Engineer: The target is pyridoxine/pyridoxamine 5'-phosphate oxidase from Streptomyces: MTPFGGFDSVTTSLLDDKNFATLATVNPDGGPQTSVVWYVREGDTVLISVTANRKKARNIERDPRVSLAVFDLSNPYRSAEIRGTAELLPDPDKVLPKRLSQRYLGEDPPPETASRLIVRITPERVNGFTV

The starting antibody Fv, with heavy (HC) and light (LC) chains each numbered sequentially, is: VH: QVQLVQSGAEVKKPGASVKLSCKASGYSFINYDINWVRQAPGQGLEWIGRIEPYDGKTSYAQKFQGRATLTADESTSTAYMELSSLRSEDTAVYFCARLGTDNDAEFLDYWGQGTLVTVSS VL: DIQMTQSPSSLSASVGDRVTITCRASQSINKDLNWYQQKPGKAPKLLIYAASILESGVPSRFSGSGSGTDFTLTISSLQPEDFATYYCQQESVLPFTFGQGTKVEIK

Folding the sequences together gives this model.
């Protein structure tokens, strides 16, 4: 695992492909909580949309340490682990869920009443792997 | 295995208060919210509120705001609900339930056996 | 608050019948819809969450569908142990709200 100095080209390519990521957050007792998420890279950060006041958002508010694992669906030996710090940002107009739905499905998301937040992950360590 | 064991039935007069308990076992108590739901005789389910045991944060349905008080004691893994200024229409079975999660989904996956509270003059 | 309306309020059916219960939300709840089964004198039991995901140990004859405002619980072949009242519940926003229930009686 190497200290973060910006995403290398292999990791950038992996994140710019439409893969699925596993996000790990820290529970109140210090144990891990994982979930599968859509993501998008924005420069040297990764963005994830979450519903406000749900488990992963409450975990991040209490303890901002996260880990994100991503692998190529067609070649799982092409993968990355991103460890870093998350922050919660408001998304009152639900810009990010719309961007993600367009990216992954090519359509707008269904309407929803619940509020959304942006999880912005700032990497601190990145471990990439390719064959 | 996950269990929620509730305190026994209560008979109260109008204007009194009741404090019910819900003892949890078989899981990490601080990791999951406890919800309270009641059911009047022959009626449906009505959500009262929930508590996050880690920091004591609570949420209440507006109908119960100011009358219900939810607390939790991490050291005994026990959640409590106090309902004040009781009326005959508060006669119901009161359930505690754990808030389970899967990804972002939330659901009441384990329920206590329920506590009957009867309010009569 | 989001109101949940179930239909029908009650029904009678024979063992082996296909049973359909509907639930309508007053506002869009995406797939944030759970189904519970309650037998007389017992606590509710989670059957389905996220509109369509079966809870562990729930028989495959139960299924759920829908998103937005219209949801359906289906029992493909009714069994004697399925005599119960069924409730939908939204978890999209607080307060959590339940449908009024659907009582299923076996002929």
């Amino acid at each position: 695992m190497t200290p973060f100095g910006g995403f290398d080209s292999v990791t950038t390519s992996l994140l710019d492909d439409k893969n699925f990521a596993t996000l790990a957050t820290v529970n109140p007792d210090g144990g891990p909580q994982t979930s599968v998420v859509w993501y998008v890279r924005e420069g040297d950060t990764v963005l994830i949309s979450v519903t406000a006041n749900r488990k992963k958002a409450r975990n991040i508010e209490r303890d901002p340490r996260v880990s994100l694992a991503v692998f190529d669906l067609s070649n799982p030996y092409r993968s990355a682990e991103i460890r870093g710090t998350a922050e919660l940002l408001p998304d009152p107009d639900k810009v990010l869920p719309k961007r993600l739905s367009q990216r992954y499905l090519g359509e707008d998301p269904p309407p929803e009443t619940a509020s959304r937040l942006i999880v912005r992950i700032t990497p601190e360590r990145v471990n990439g792997f390719t064959v | 295995q996950v269990q929620l064991v509730q305190s026994g039935a209560e008979v109260k007069k109008p204007g009194a208060s009741v404090k019910l308990s819900c003892k949890a076992s078989g899981y990490s108590f601080i990791n999951y919210d406890i919800n309270w739901v009641r059911q009047a005789p022959g009626q449906g389910l009505e959500w009262i509120g929930r508590i996050e045991p880690y920091d004591g944060k609570t949420s209440y349905a507006q109908k119960f705001q100011g009358r219900a008080t939810l607390t939790a004691d991490e050291s005994t893994s026990t959640a409590y609900m106090e309902l004040s200024s009781l009326r005959s229409e508060d006669t119901a079975v009161y359930f505690c339930a754990r808030l389970g999660t899967d990804n972002d989904a939330e659901f009441l996956d384990y329920w206590g056996q329920g506590t009957l509270v009867t309010v009569s003059s | 608050d989001i109101q949940m309306t179930q239909s029908p309020s009650s029904l009678s059916a024979s063992v082996g019948d296909r049973v359909t219960i509907t639930c309508r939300a007053s506002q869009s709840i995406n797939k944030d819809l759970n189904w519970y089964q309650q037998k007389p004198g017992k606590a509710p039991k989670l059957l389905i969450y996220a509109a369509s995901i079966l809870e562990s140990g729930v028989p495959s004859r139960f299924s759920g569908s829908g998103s937005g405002t219209d949801f359906t619980l289906t029992i493909s072949s009714l069994q004697p142990e399925d005599f119960a009242t069924y409730y939908c519940q939204q978890e999209s926003v607080l307060p959590f709200t339940f449908g009024q229930g659907t009582k299923v009686e076996i002929k």

Analyst: All structures and binding effects here are computed, not measured.

Engineer: What does tryptophan's smaller cousin, tyrosine, do in place of HC Ile30?

Analyst: It gives a predicted loss, so the starting design remains the current lead. In CDR-H1, isoleucine rests against the target's loop residues Pro28 and Asp29, whereas tyrosine only grazes Pro28. The larger ring seems to fit this loop poorly.

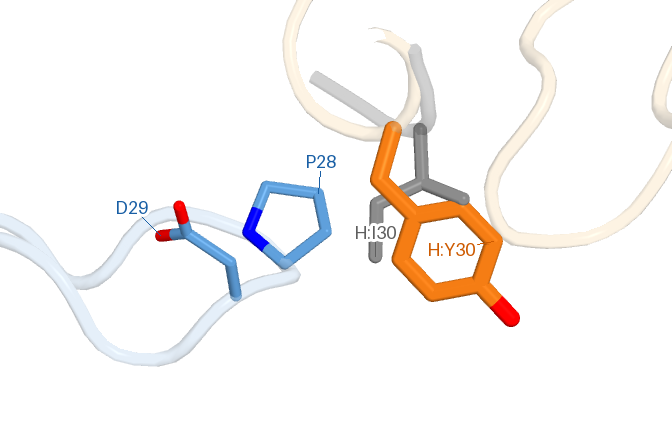
Tyrosine in place of HC Ile30 near target Pro28 and Asp29, with the old side chain gray, the new one orange and target residues blue. These views use one predicted model apiece and draw its polar contacts as dashes; some don't hold up in repeat predictions, and the text doesn't count them.

Engineer: And isoleucine in place of LC Val93?

Analyst: That is predicted to be tolerated, without benefit, so valine stays. Either side chain lies against the target's Thr113 and Ala114, and the extra carbon in CDR-L3 finds no new partner.

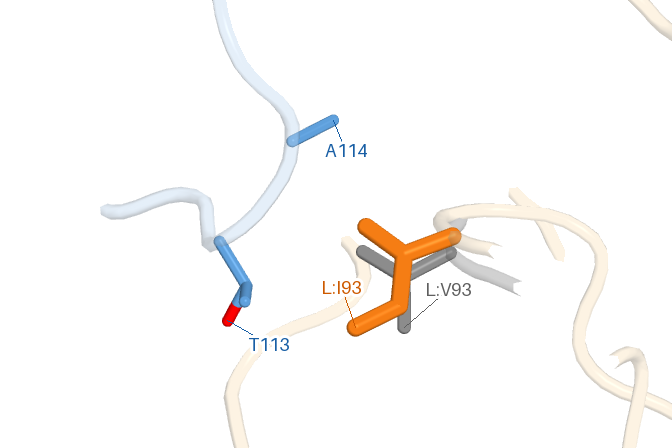
Isoleucine in place of LC Val93, with target Thr113 and Ala114.

Engineer: How about phenylalanine in place of HC Tyr54?

Analyst: The prediction is essentially unchanged, and the current lead stands. Both rings reach from CDR-H2 to the target's Pro28 and Arg62, suggesting that the hydroxyl contributes little.

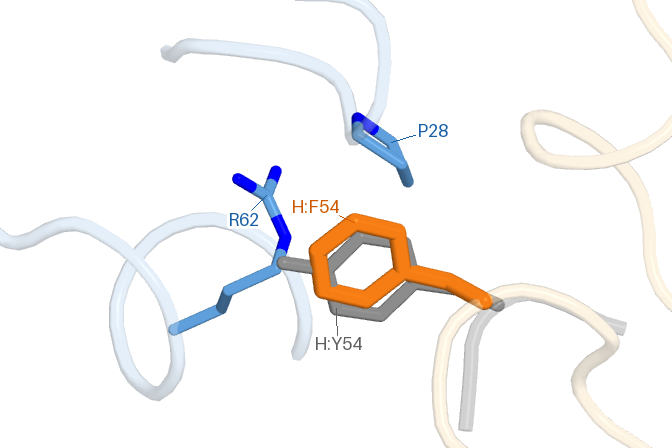
Phenylalanine in place of HC Tyr54, with target Pro28 and Arg62.

Engineer: What happens with aspartate in place of HC Thr101 and tyrosine in place of LC Asp32?

Analyst: This candidate is a predicted gain and becomes the current lead. In CDR-H3, Asp101 keeps threonine's contact with the target's Lys55, adding a salt bridge to it and a hydrogen bond to target Gln33. In CDR-L1, Tyr32 lies against target Arg54 where aspartate formed a salt bridge, and HC Glu106 now pairs with that arginine.

Meanwhile, HC Asn103 loosens from target Ser35, and HC Asp104 loses its bridge to target Lys56. An acid beside lysine and a ring against arginine both make chemical sense, but neither edit can be credited alone.

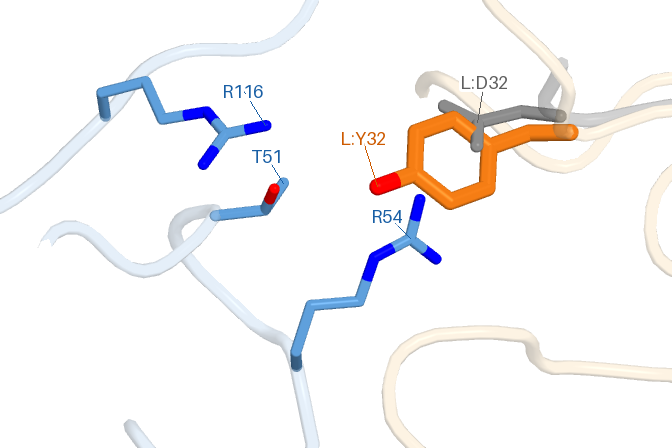
Tyrosine in place of LC Asp32, with target Thr51, Arg54 and Arg116.

Engineer: On that background, what about serine in place of HC Asn103?

Analyst: It is predicted to be neutral and is not kept. This CDR-H3 asparagine only brushes the target's Ser35, Val36 and Lys56. Serine does likewise, also skimming target Gln33, so there is apparently little to lose by shortening the side chain.

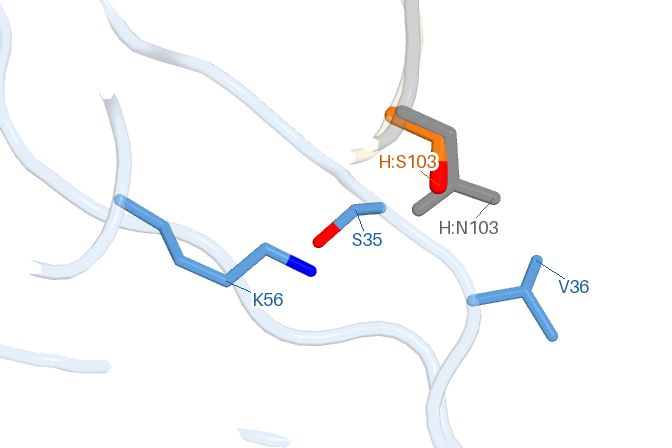
Serine in place of HC Asn103, with target Ser35, Val36 and Lys56.

Engineer: And leucine in place of HC Asn103, together with tryptophan in place of LC Glu91?

Analyst: The pair is predicted to be damaging and is dropped. Leucine finds no lasting contact. In CDR-L3, Glu91 holds the target's Arg54 through a salt bridge and a backbone hydrogen bond, while tryptophan merely leans on it. HC Glu106 also loses its bridge to that arginine, although HC Asp104 regains its own with target Lys56. Poorer charge pairing around Arg54 is a plausible cause, but the leucine may contribute.

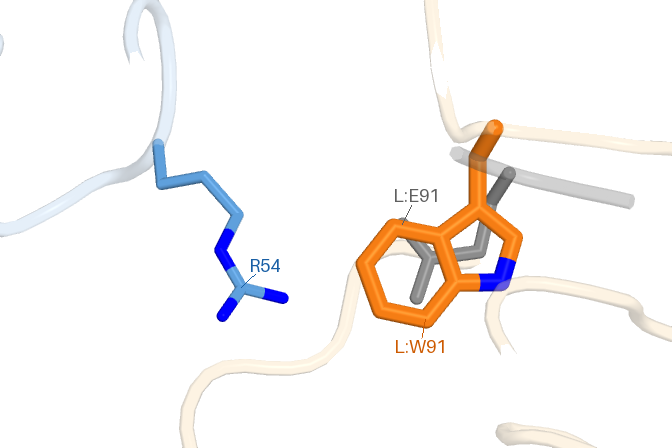
Tryptophan in place of LC Glu91, with target Arg54.

Engineer: How does aspartate in place of HC Asn31 fare?

Analyst: The result is a predicted loss, so asparagine stays. From CDR-H1, Asn31 hydrogen-bonds to both the backbone and the side chain of the target's Asp29. Aspartate keeps the bond to that backbone and the contacts with target Asn27 and Lys55, but loses the bond to the side chain and sets one negative charge beside another. This suggests that the position needs a neutral hydrogen-bond donor.

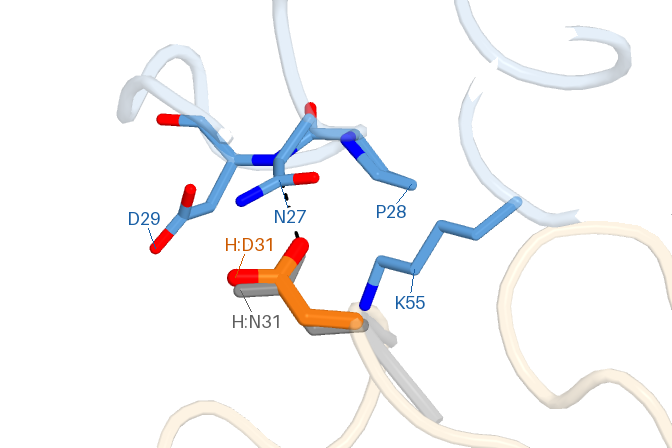
Aspartate in place of HC Asn31, with target Asn27, Pro28, Asp29 and Lys55.

Engineer: What about arginine in place of HC Glu106, with isoleucine in place of LC Ser92?

Analyst: Together they are predicted to be tolerated, but the current lead holds. In CDR-H3, arginine gives up glutamate's salt bridges to the target's Arg54 and Arg58. It hydrogen-bonds to the backbone of target Asn53 and sits near the like charges of Lys55 and Arg58. In CDR-L3, isoleucine settles against target Ala114, which serine hardly reaches.

Elsewhere, HC Lys57 gains a bridge to target Glu61, while other contacts come and go. The new interactions may offset the lost ones.

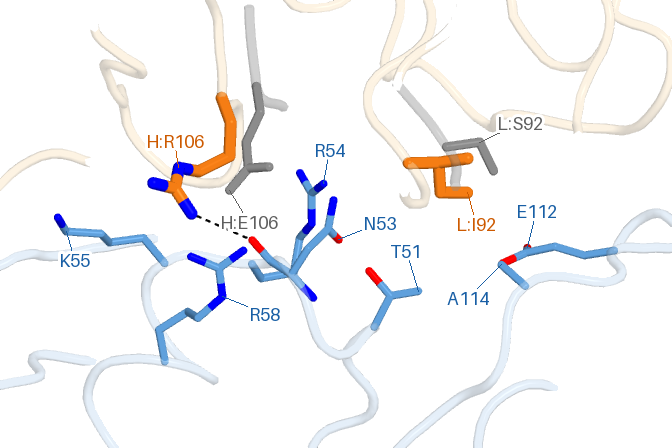
Arginine in place of HC Glu106 and isoleucine in place of LC Ser92, with target residues including Asn53, Arg54, Lys55, Arg58 and Ala114.

Engineer: What comes of threonine in place of HC Ser28 and methionine in place of HC Asn31?

Analyst: A large predicted loss, and neither is kept. Ser28's hydrogen bond to the target's Asp29 disappears, with threonine making no stable contact. Methionine still touches Asp29 and keeps the backbone bond to target Lys55, but lacks asparagine's hydrogen bonds to Asp29. CDR-H1 probably depends on this polar grip, though the edits' shares cannot be separated.

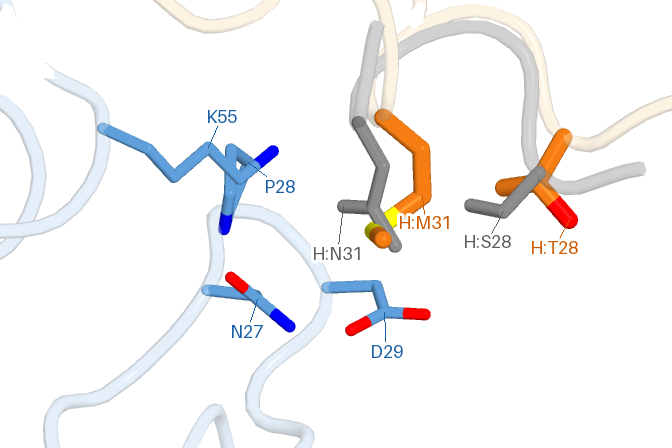
Threonine in place of HC Ser28 and methionine in place of HC Asn31, with target Asn27, Pro28, Asp29 and Lys55.

Engineer: And aspartate in place of LC Glu91?

Analyst: Predicted binding stays about level, so glutamate remains. The shorter acid preserves both the salt bridge and the backbone hydrogen bond to the target's Arg54. LC Tyr32 slips off that arginine, while HC Asp104 recovers its bridge to target Lys56. Charge seems to matter more here than length.

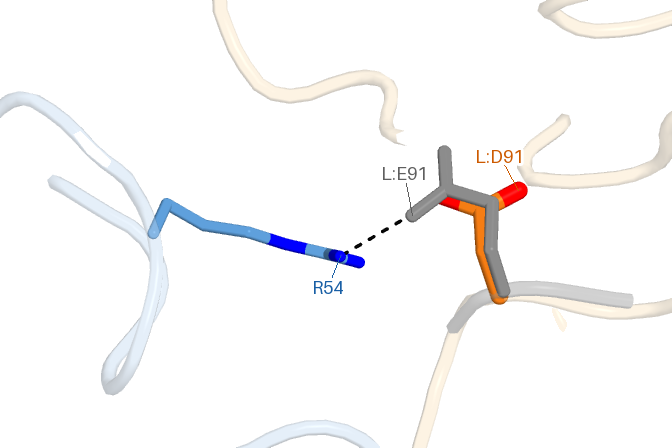
Aspartate in place of LC Glu91, with target Arg54.

Engineer: How about phenylalanine in place of HC Ile30, plus leucine in place of HC Asn31?

Analyst: This candidate is predicted to be severely damaging and is set aside. The original residues fit against the target's loop from Asn27 to Asp29, with Asn31 supplying hydrogen bonds. The candidate cannot be placed reliably on the target, so there are no new contacts to explain the result. Leucine's inability to form side-chain hydrogen bonds is only a possible reason.

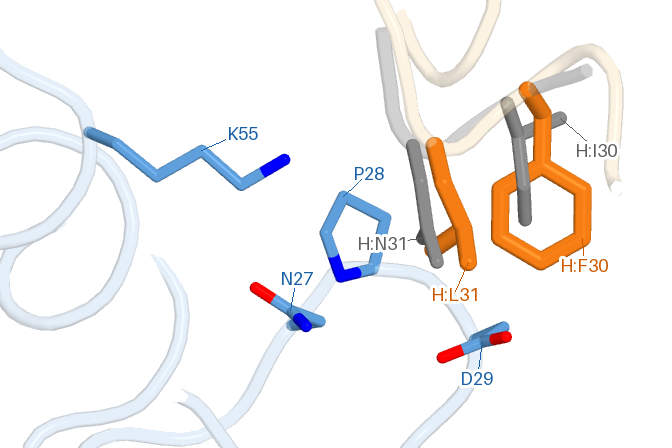
Phenylalanine in place of HC Ile30 and leucine in place of HC Asn31, overlaid on the earlier design's pose with target Asn27, Pro28, Asp29 and Lys55.

Engineer: What does phenylalanine in place of LC Tyr32 do?

Analyst: It is predicted to be tolerated, with no advantage, so tyrosine stays. Either ring rests on the target's Arg54, suggesting that the hydroxyl is dispensable in this background.

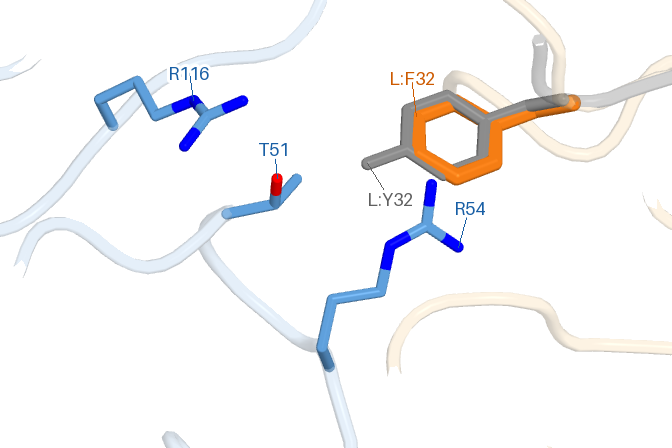
Phenylalanine in place of LC Tyr32, with target Thr51, Arg54 and Arg116.

Engineer: And aspartate in place of HC Glu52?

Analyst: That edit is predicted to be advantageous and joins the current lead. The shorter CDR-H2 acid keeps the salt bridge to the target's Arg58 but no longer presses against its side chain. HC Glu106 also loses its bridges to target Arg54 and Arg58. Aspartate may pair with Arg58 in a more comfortable geometry, but these contact changes do not explain the gain.

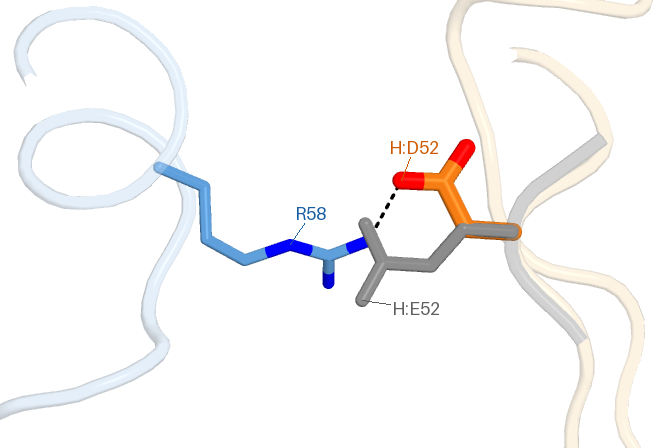
Aspartate in place of HC Glu52, with target Arg58.

Engineer: What about phenylalanine in place of both HC Asn31 and LC Tyr32?

Analyst: The predicted loss is large, and the current lead is unchanged. HC Phe31 still touches the target's Asn27 and Asp29 but loses the hydrogen bonds to Asp29. HC Ser28 loses its bond there too, while HC Ile30 and HC Asp101 lose close contact with target Pro28 and Lys55, respectively.

LC Phe32 stays against target Arg54 but lacks the hydrogen bond that tyrosine now makes to target Arg116. Its earlier tolerance points to HC Phe31 as the main cause, although the background has changed.

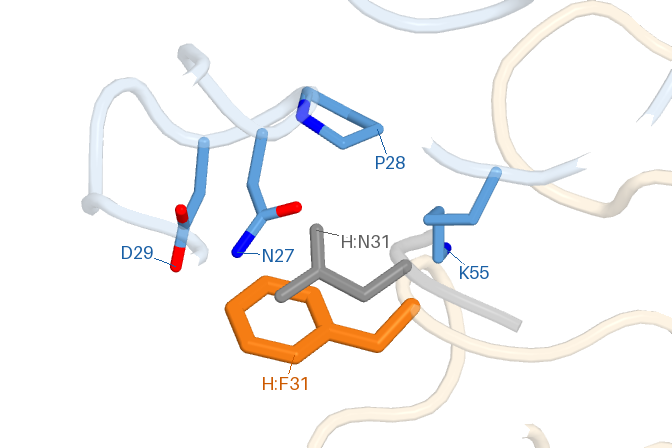
Phenylalanine in place of HC Asn31, with target Asn27, Pro28, Asp29 and Lys55.

Engineer: Which design comes out best overall?

Analyst: The one with aspartate in place of both HC Glu52 and HC Thr101, and tyrosine in place of LC Asp32. It is a predicted gain over the start, with a confidently modelled interface: VH: QVQLVQSGAEVKKPGASVKLSCKASGYSFINYDINWVRQAPGQGLEWIGRIDPYDGKTSYAQKFQGRATLTADESTSTAYMELSSLRSEDTAVYFCARLGDDNDAEFLDYWGQGTLVTVSS VL: DIQMTQSPSSLSASVGDRVTITCRASQSINKYLNWYQQKPGKAPKLLIYAASILESGVPSRFSGSGSGTDFTLTISSLQPEDFATYYCQQESVLPFTFGQGTKVEIK

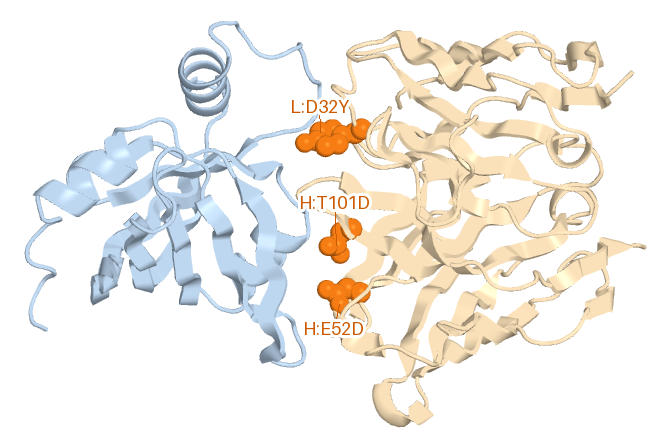
The whole final complex, with the target pale blue, the binder pale orange and side chains that differ from the start as orange spheres.

Engineer: What does this target want from a binder?

Analyst: The predictions favor hydrogen-bond donors facing the target's Asp29, namely HC Asn31 supported by HC Ser28, with HC Ile30 against the same loop. For the basic patch of Arg54, Lys55 and Arg58, they favor aspartate at HC 52, either acid at LC 91, and the combination of aspartate at HC 101 with an aromatic ring at LC 32.

There is latitude elsewhere: tyrosine or phenylalanine at HC 54, asparagine or serine at HC 103, and valine or isoleucine at LC 93. Not every salt bridge appears essential, as HC Glu106 shows. LC Ser28 and LC Asn30 hold the target's loop from Pro111 to Thr113, though no candidate tests them.

The predictions disfavor an acid at HC 31, tyrosine at HC 30, and tryptophan at LC 91 paired with leucine at HC 103. Above all, they argue against bulky hydrophobic side chains at HC 31, a feature shared by every candidate with a large predicted loss.